# A minibinder against a mycobacterial O-methyltransferase

The binder covers a surface made of two helices, nearby loops and an exposed strand edge on an O-methyltransferase from Mycobacteriaceae. The strand offers backbone hydrogen bonds, while the helices present nonpolar side chains bordered by charged ones. All structures and outcomes here are computed predictions, with no measurement behind them.

Target sequence: MTNVLPLPQTAMVTLWCRASEARRRDGILDDPMAVGLVDSIDVDFGAFRLSADRQDLALRALAFDGCTRRYLDAHPKATVVALGEGMQTSFWRLDDGSVGHQFRWLTVDLPAITGLREHLLPPSPRMDTCAQSVLDFSWMDRVDNPDDGVFITAEGLLPYFEPADALRVIGECARRFPGGQMMFDLPPKSQARLARHRLWTVLRGGWPRTPFGLTVNELAALGHIVPGIRTVHDVPLPRGRGVLFDSLLQRTRGHAVHRPLRRFVGLNWPTIATLTLLEFDAGQ

Starting binder: MVTDFEKTDDGPNGEPGYRVTRYDPDADPDDPDARETEYLPFSEFENSAFSPETLRRFRRETRGE

Modelled complex:
């Protein structure tokens, strides 16, 4: 009997939540690959049953897909670089013909995750893998045709970095990929302050620390501090399933109030406070 | 409500800053009241999102590249 390799709890929870949403008749996410992964992995997902109602993770995936589709519509041969991709299945959601089939994909993640992805997910000649830390910037050399466009995703990743390291990732992307774009999400700043405490992992059941977060009003600092950023967008969360849930979410999207309601709707771990899209300056 | 911060040199005195646009993504894009635009110069942007230690480390590490 072969043991399943250990996976980060975050990757398994997010996979479970997407697959659970995709299985619903009224679900907001069509993700048969995520469903197939859950059915294939020899892990008792019953441990994550309370997380199955986290619609905000499916809404995040839809927001990333929407911004990615918009970029690929303008740059159909671009490379999407998925930093810390985990067990995300966005390549197959995007490869539905709406933006053609010429875009390329680069996964950057640690060897345990990239090995599992290679074992469980179908290969494609348009998909490549860098089995390394995101902070080892040599992955940037693996983007074959950056002049065709580069769209960088950091979905559920940057909160786990020290703030200076997160800034460095953003700064190197802006410097290396002029004309490109980068998208990421951050938790509430109050959560980031708590997550710096060394007891966070013990108090939160082994969940990793998330020391990096910004308020909506602090997003502007990125364009001021980091060279090469032309535009910072506060990206809206898409409409959720059901009229009552969607109406409640829309009424609380005001910046100051939106964070507490997001956490309430999630009913567990801290939720997404911001979704940020950066447009990089064109090269000189 | 969406907020976009776009760098511009077209401020009141040519001062660099942001053109800040706020809009409801569900509103009629042709409604003139649907978008609000203002200017936020960098000189008036003193909100520190990052500690001095964080900024020193970031700038040191990027200058060496």
């Amino acid at each position: 009997m072969t043991n399943v390799l250990p996976l980060p709890q975050t990757a398994m929870v997010t996979l479970w939540c997407r697959a659970s949403e995709a299985r619903r008749r009224d679900g907001i996410l069509d993700d048969p690959m995520a469903v197939g992964l859950v059915d294939s992995i020899d892990v008792d997902f019953g441990a994550f049953r309370l997380s199955a109602d986290r619609q905000d993770l499916a809404l995040r995936a839809l927001a990333f897909d929407g911004c990615t589709r918009r970029y690929l519509d303008a740059h159909p041969k671009a490379t999407v670089v998925a930093l810390g991709e985990g067990m995300q299945t966005s390549f197959w959601r995007l490869d539905d013909g709406s933006v053609g089939h010429q875009f390329r994909w680069l996964t950057v993640d640690l060897p345990a995750i990239t090995g599992l992805r290679e074992h469980l997910l179908p290969p494609s000649p348009r998909m490549d893998t860098c089995a390394q830390s995101v902070l080892d910037f040599s992955w940037m050399d693996r983007v074959d045709n950056p002049d065709d466009g580069v769209f960088i995703t950091a979905e559920g990743l940057l909160p786990y970095f020290e703030p200076a390291d997160a800034l460095r990732v953003i700064g190197e992307c802006a410097r290396r990929f002029p004309g490109g774009q980068m998208m990421f999400d951050l938790p509430p700043k109050s959560q980031a302050r708590l997550a710096r405490h060394r007891l966070w992992t013990v108090l939160r059941g082994g969940w990793p620390r998330t020391p990096f977060g910004l308020t909506v009003n602090e997003l502007a600092a990125l364009g001021h501090i980091v060279p090469g950023i032309r535009t910072v967008h506060d990206v809206p969360l898409p409409r959720g399933r059901g009229v009552l849930f969607d109406s409640l979410l829309q009424r609380t999207r005001g910046h100051a109030v939106h964070r507490p309601l997001r956490r309430f709707v999630g009913l567990n771990w801290p939720t997404i406070a911001t979704l940020t899209l950066l447009e990089f300056d064109a090269g000189q | 409500m969406v907020t976009d911060f776009e760098k511009t040199d077209d401020g009141p005195n040519g001062e660099p800053g942001y053109r800040v646009t706020r809009y409801d993504p569900d509103a009629d894009p042709d409604d003139p009241d649907a978008r609000e635009t203002e200017y936020l110069p960098f000189s008036e942007f003193e909100n520190s999102a990052f500690s001095p230690e964080t900024l020193r480390r970031f700038r040191r590490e990027t200058r060496g590249e």

The binder has 65 residues, so any higher residue number belongs to the target. Each variant is made from, and compared with, the best design so far, called the template.

## The binder's helix and first strand

Q: Binder Arg57, in the helix, rests against target Ala164 and forms a salt bridge with Asp165. What follows from swapping arginine 57 to leucine?

A: The modelled interaction gets weaker, and the template stays. The binder shifts, with Leu57 touching Pro163 and binder Arg22 approaching the like-charged Arg259. Leucine cannot pair with an acid, so the lost salt bridge is a likely cause.

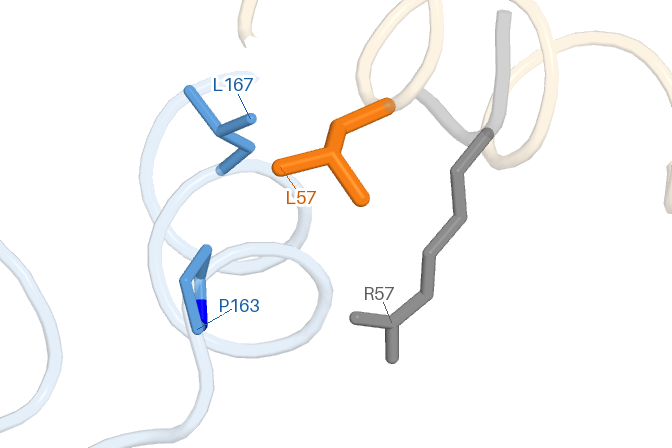
Arginine 57 to leucine near target Pro163 and Leu167, with the old binder laid onto the new pose (old side chain gray, new orange, target blue). Dashes in these pictures mark polar contacts in a single prediction; a bond that most other predictions lack is treated as absent in the text.

Q: Binder Glu6, on the first strand, forms a salt bridge with target Arg230. How does glutamate 6 to asparagine fare?

A: It is expected to enhance affinity, and this variant becomes the template. Asn6 touches and hydrogen-bonds to Thr231. The binder also moves, gaining a hydrogen bond from Tyr18 to His224 and losing the salt bridge from Asp26 to Arg239. The benefit may come from this repositioning as much as from asparagine itself.

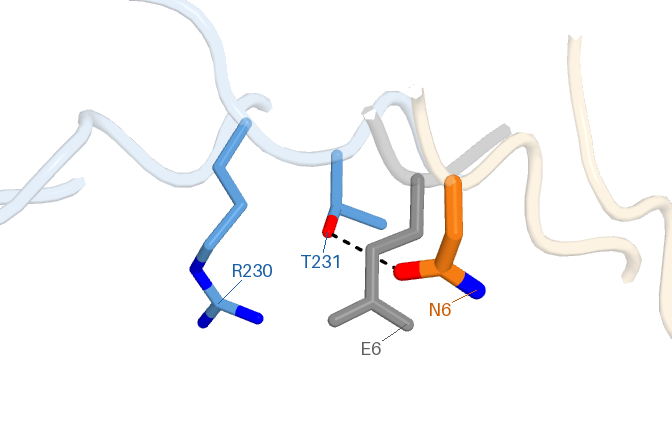
Glutamate 6 to asparagine, beside target Arg230 and Thr231.

## Along the target helix bearing His224

Q: In a binder loop, Phe45 lies on Asn217, Ala220 and Ala221, while Asn47 touches Glu218 and Ile225 and hydrogen-bonds to the Glu218 backbone. What do phenylalanine 45 to valine and asparagine 47 to isoleucine do together?

A: The modelled interaction gets stronger, and both swaps are kept. In a shifted pose, Val45 still covers both alanines and Ile47 meets Ile225, while Asp26 regains its salt bridge. Compact nonpolar side chains plausibly suit this helix face, though neither swap can be credited alone.

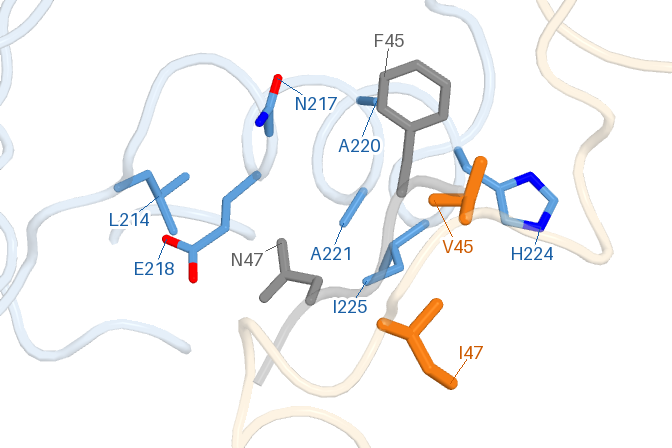
Phenylalanine 45 to valine and asparagine 47 to isoleucine, with target Asn217, Glu218, Ala220, Ala221 and Ile225.

Q: Binder Tyr18, on the second strand, touches Ala220 and hydrogen-bonds to the backbones of Ala220 and His224. Loop residue Phe42 leans on His224. What is the effect of tyrosine 18 to leucine with phenylalanine 42 to serine?

A: The pair is expected to reduce affinity sharply and is dropped. Leu18 touches Ala220 and His224 but cannot make tyrosine's hydrogen bonds. Ser42 forms one to His224, which apparently does not make up for removing two aromatic side chains.

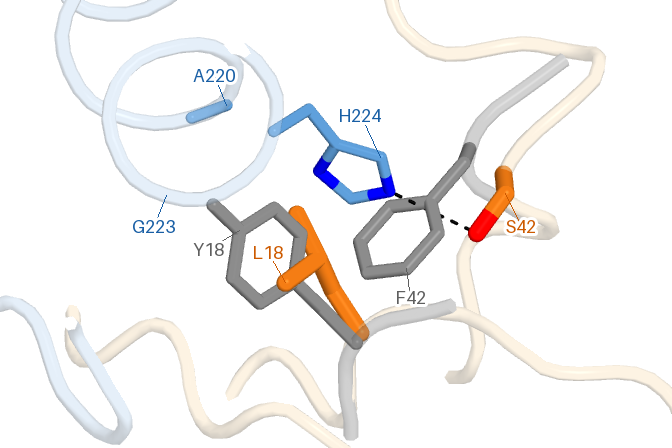
Tyrosine 18 to leucine and phenylalanine 42 to serine, around target Ala220, Gly223 and His224.

## The rim of the interface

Q: Binder Asn6 hydrogen-bonds to Thr231, loop residue Glu46 only grazes Ala221, and Arg63 in the helix has no lasting target contact. What comes of asparagine 6 to glutamate, glutamate 46 to aspartate and arginine 63 to leucine?

A: Together they make the modelled interaction stronger and form the new template, returning position 6 to its starting residue. Glu6 and Asp46 hardly reach the target, but Leu63 settles on Pro227, and binder Thr62 now meets Arg168, Gly171 and Glu172. Closer packing of the helix end is a plausible reason, although the swaps are not tested separately.

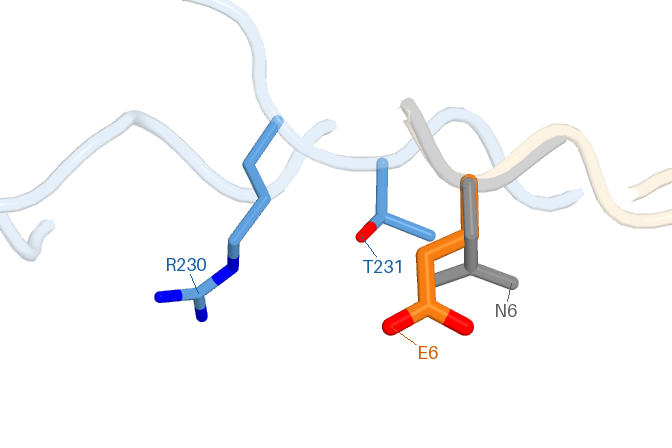
Asparagine 6 to glutamate, near target Arg230 and Thr231.

## Around target Ala220

Q: Binder Tyr18 hydrogen-bonds to the target backbone, Ile47 touches Ile225, and Ala49 in the same loop touches Glu218. What happens with tyrosine 18 to phenylalanine, isoleucine 47 to phenylalanine and alanine 49 to glycine?

A: The modelled interaction gets weaker, so none is kept. Phe18 lies on Ala220, Gly223 and His224, Phe47 spreads over Ala221, His224 and Ile225, and the Gly49 backbone bonds to Glu218. The missing tyrosine hydroxyl may be responsible, but so may a more flexible loop or the new closeness of binder Asp46 to the acidic Glu218.

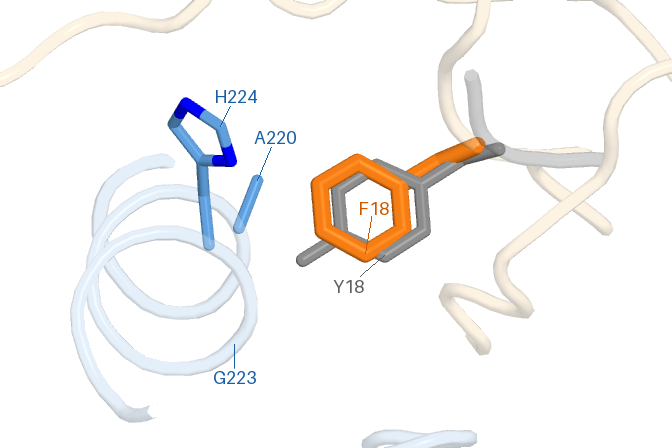
Tyrosine 18 to phenylalanine, with target Ala220, Gly223 and His224.

Q: Binder Phe5, on the first strand, sits against Ala220 and Val232 and pairs with the Val232 backbone. What does phenylalanine 5 to lysine do?

A: This swap is expected to reduce affinity, and Phe5 stays. Lys5 keeps the backbone bond and the Ala220 contact but no longer packs against Val232. A flexible, charged side chain probably covers this nonpolar patch less well than a ring.

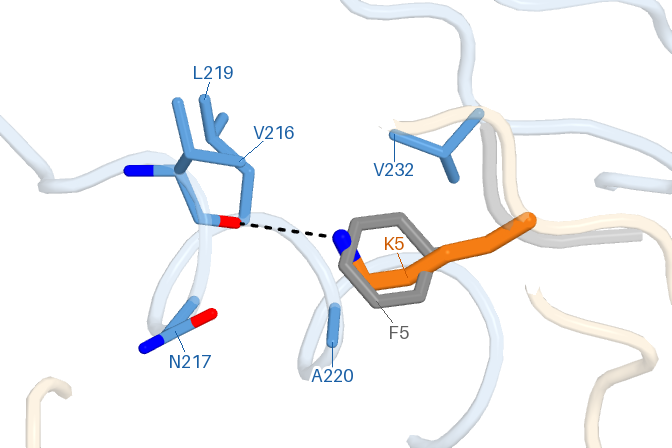
Phenylalanine 5 to lysine, among target Val216, Leu219, Ala220 and Val232.

## Between the target's helices

Q: Binder Phe50 reaches from its loop to Leu167, Phe212, Leu214, Ala221, Leu222 and Ile225. Thr62 touches Arg168, Gly171 and Glu172. How do phenylalanine 50 to leucine and threonine 62 to valine fare?

A: The modelled interaction gets much weaker, leaving the template unchanged. Leu50 retains only Leu167, and Val62 keeps Arg168 and Gly171 but loses Glu172. Leucine seems too small to fill this hydrophobic pocket, though valine may share the blame.

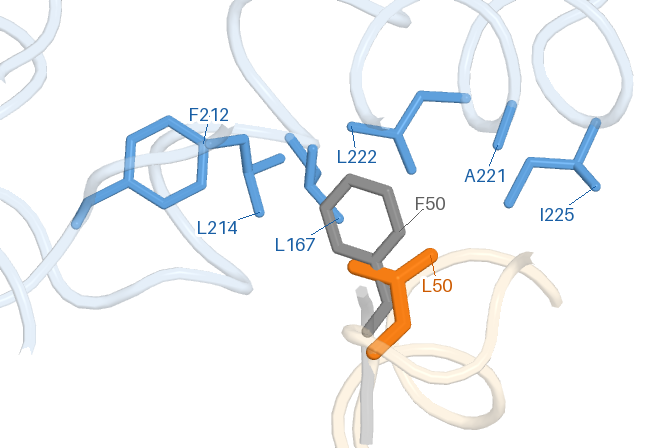
Phenylalanine 50 to leucine, with target Leu167, Phe212, Leu214, Ala221, Leu222 and Ile225.

## The strand edge and the binder's loops

Q: Binder Val2 touches Pro236, loop residue Asp26 pairs with Arg239, and Leu40 on the third strand just brushes Ala220. What results from valine 2 to phenylalanine, aspartate 26 to asparagine and leucine 40 to arginine?

A: Predicted affinity is about the same, and the template stands. Phe2 spans Asp234, Val235, Pro236 and Arg253, Asn26 loses the salt bridge, and Arg40 remains at the margin. Gain and loss may cancel, or each may matter little.

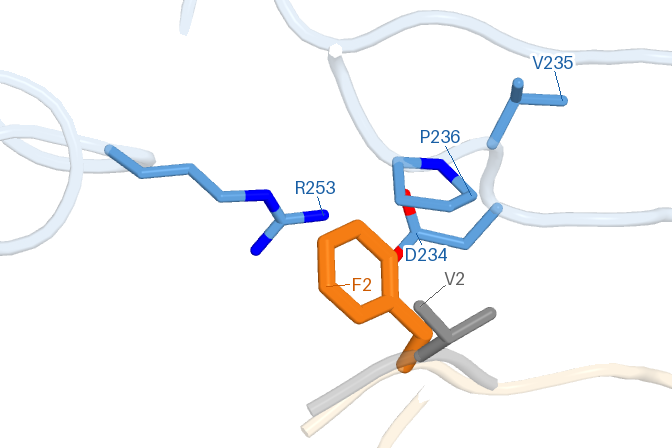
Valine 2 to phenylalanine, beside target Asp234, Val235, Pro236 and Arg253.

Q: Binder Ile47 rests on Ile225. What about isoleucine 47 to tyrosine?

A: The modelled interaction holds steady, so Ile47 remains. Tyr47 touches Ala221, His224 and Ile225 and hydrogen-bonds to His224, while binder Val45 loses its own contact with that histidine. The ring may largely be taking over surface already covered.

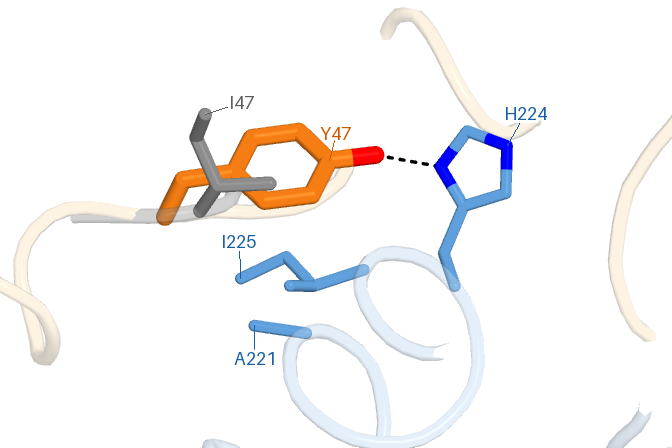
Isoleucine 47 to tyrosine, with target Ala221, His224 and Ile225.

Q: Binder Asp4, on the first strand, touches and hydrogen-bonds to His233. How does aspartate 4 to isoleucine compare?

A: Little change in affinity is expected, and the swap is not kept. Ile4 still lies against His233 without the hydrogen bond, suggesting that nonpolar contact can stand in for it.

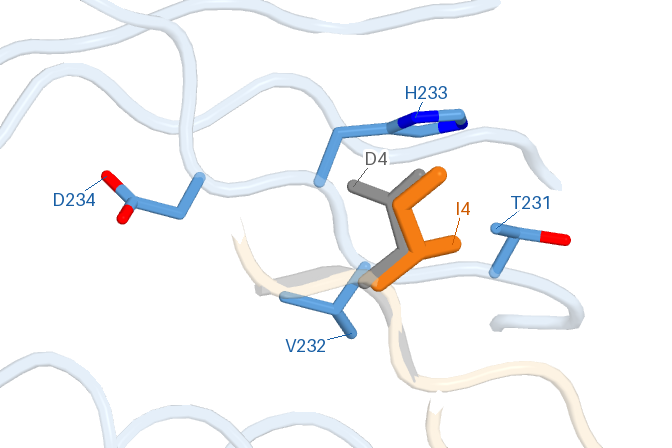
Aspartate 4 to isoleucine, along target Thr231 to Asp234.

## The binder's helix and its neighbours

Q: Binder Phe42 touches His224, Arg57 meets Ala164 and Asp165, and Thr62 lies against Arg168, Gly171 and Glu172. What follows from phenylalanine 42 to glutamine, arginine 57 to histidine and threonine 62 to tryptophan?

A: This variant is expected to reduce affinity greatly and is set aside. Gln42 still touches His224, and Trp62 reaches Arg175 and Pro227 and hydrogen-bonds to Glu172. However, His57 loses the salt bridge, and binder Lys7 and Tyr18 each lose a hydrogen bond to the target backbone. These losses probably outweigh the added contacts, but no single swap is isolated.

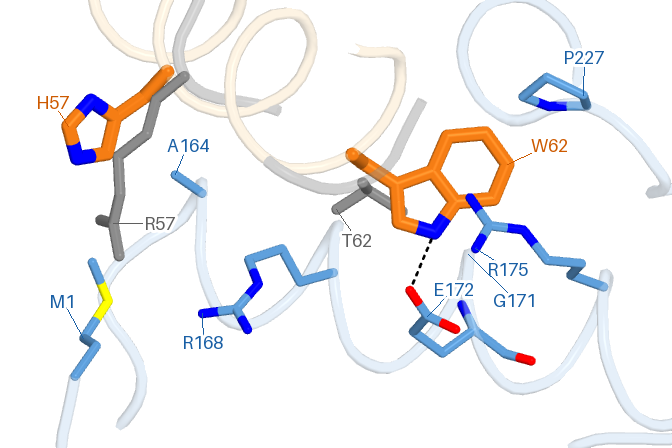
Threonine 62 to tryptophan and arginine 57 to histidine, near target Ala164, Gly171, Glu172, Arg175 and Pro227.

Q: Binder Thr3 pairs backbone to backbone with Asp234, Phe50 fills its pocket, and Thr62 sits by Arg168, Gly171 and Glu172. What if threonine 3 to tyrosine accompanies phenylalanine 50 to leucine and threonine 62 to valine?

A: The modelled interaction gets weaker, and the template is retained. Tyr3 keeps the backbone bond and reaches Val216, but Leu50 only skims Leu214 and Ile225, and Val62 holds just Arg168. The drop is smaller than with the latter two swaps alone, so Tyr3 may partly offset an underfilled pocket.

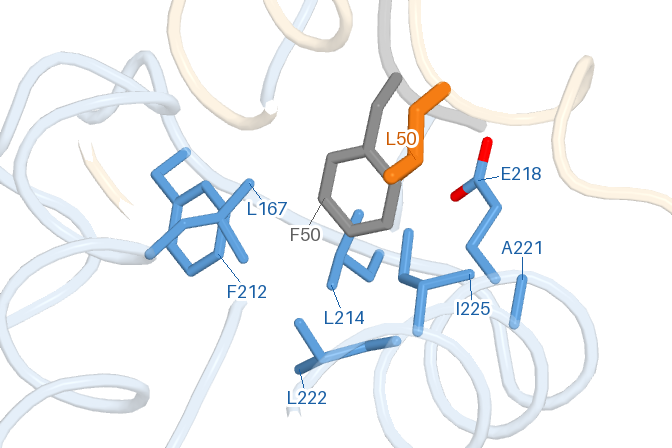
Phenylalanine 50 to leucine, amid target Leu167, Phe212, Leu214, Leu222 and Ile225.

## The paired strands

Q: Binder Val2 touches Pro236, and Phe5 lies on Ala220 and Val232. What do valine 2 to threonine and phenylalanine 5 to tyrosine do?

A: Expected affinity is essentially level, and neither swap is adopted. Thr2 trades the proline contact for hydrogen bonds to Asp234. Tyr5 keeps phenylalanine's contacts, adds Leu219 and bonds to the Val216 backbone. The contacts do not explain why these additions bring no gain.

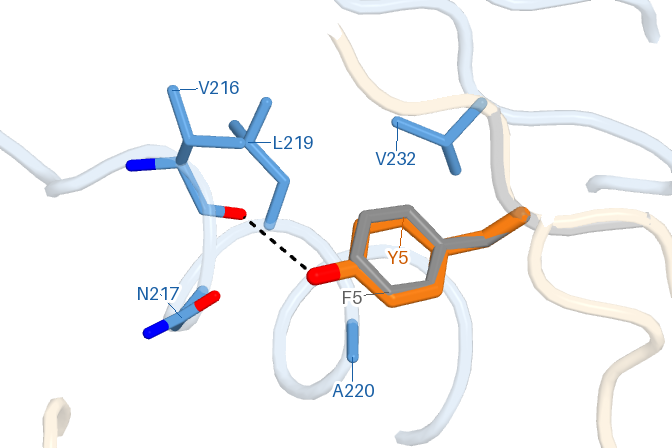
Phenylalanine 5 to tyrosine, with target Val216, Leu219, Ala220 and Val232.

## The whole interface

The best design is the template set by the fifth variant, whose modelled interaction is much stronger than the starting binder's. It carries phenylalanine 45 to valine, glutamate 46 to aspartate, asparagine 47 to isoleucine and arginine 63 to leucine.

Final binder: MVTDFEKTDDGPNGEPGYRVTRYDPDADPDDPDARETEYLPFSEVDISAFSPETLRRFRRETLGE

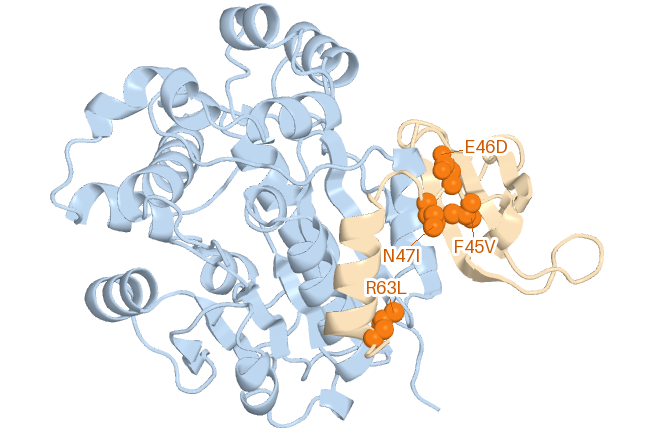
The final complex, with the target pale blue, the binder pale orange and side chains that differ from the start as orange spheres.

The predictions favor a binder whose first strand pairs with the backbone of target Arg230, Val232 and Asp234, with an aromatic ring at position 5. Over the target's helices they favor Phe50 in the hydrophobic pocket, Tyr18 bonding to the backbone, Phe42 beside His224 and Arg57 opposite Asp165, along with aliphatic residues at 45, 47 and 63. Most of these preferences, apart from those at 5 and 57, are inferred from combined swaps.

Binder positions 2 and 4 appear tolerant, and 47 also accepts tyrosine. The predictions argue against lysine at 5, giving up the positive charge at 57, and replacing the rings at 18, 42 and 50 with smaller side chains, even when contacts are gained elsewhere.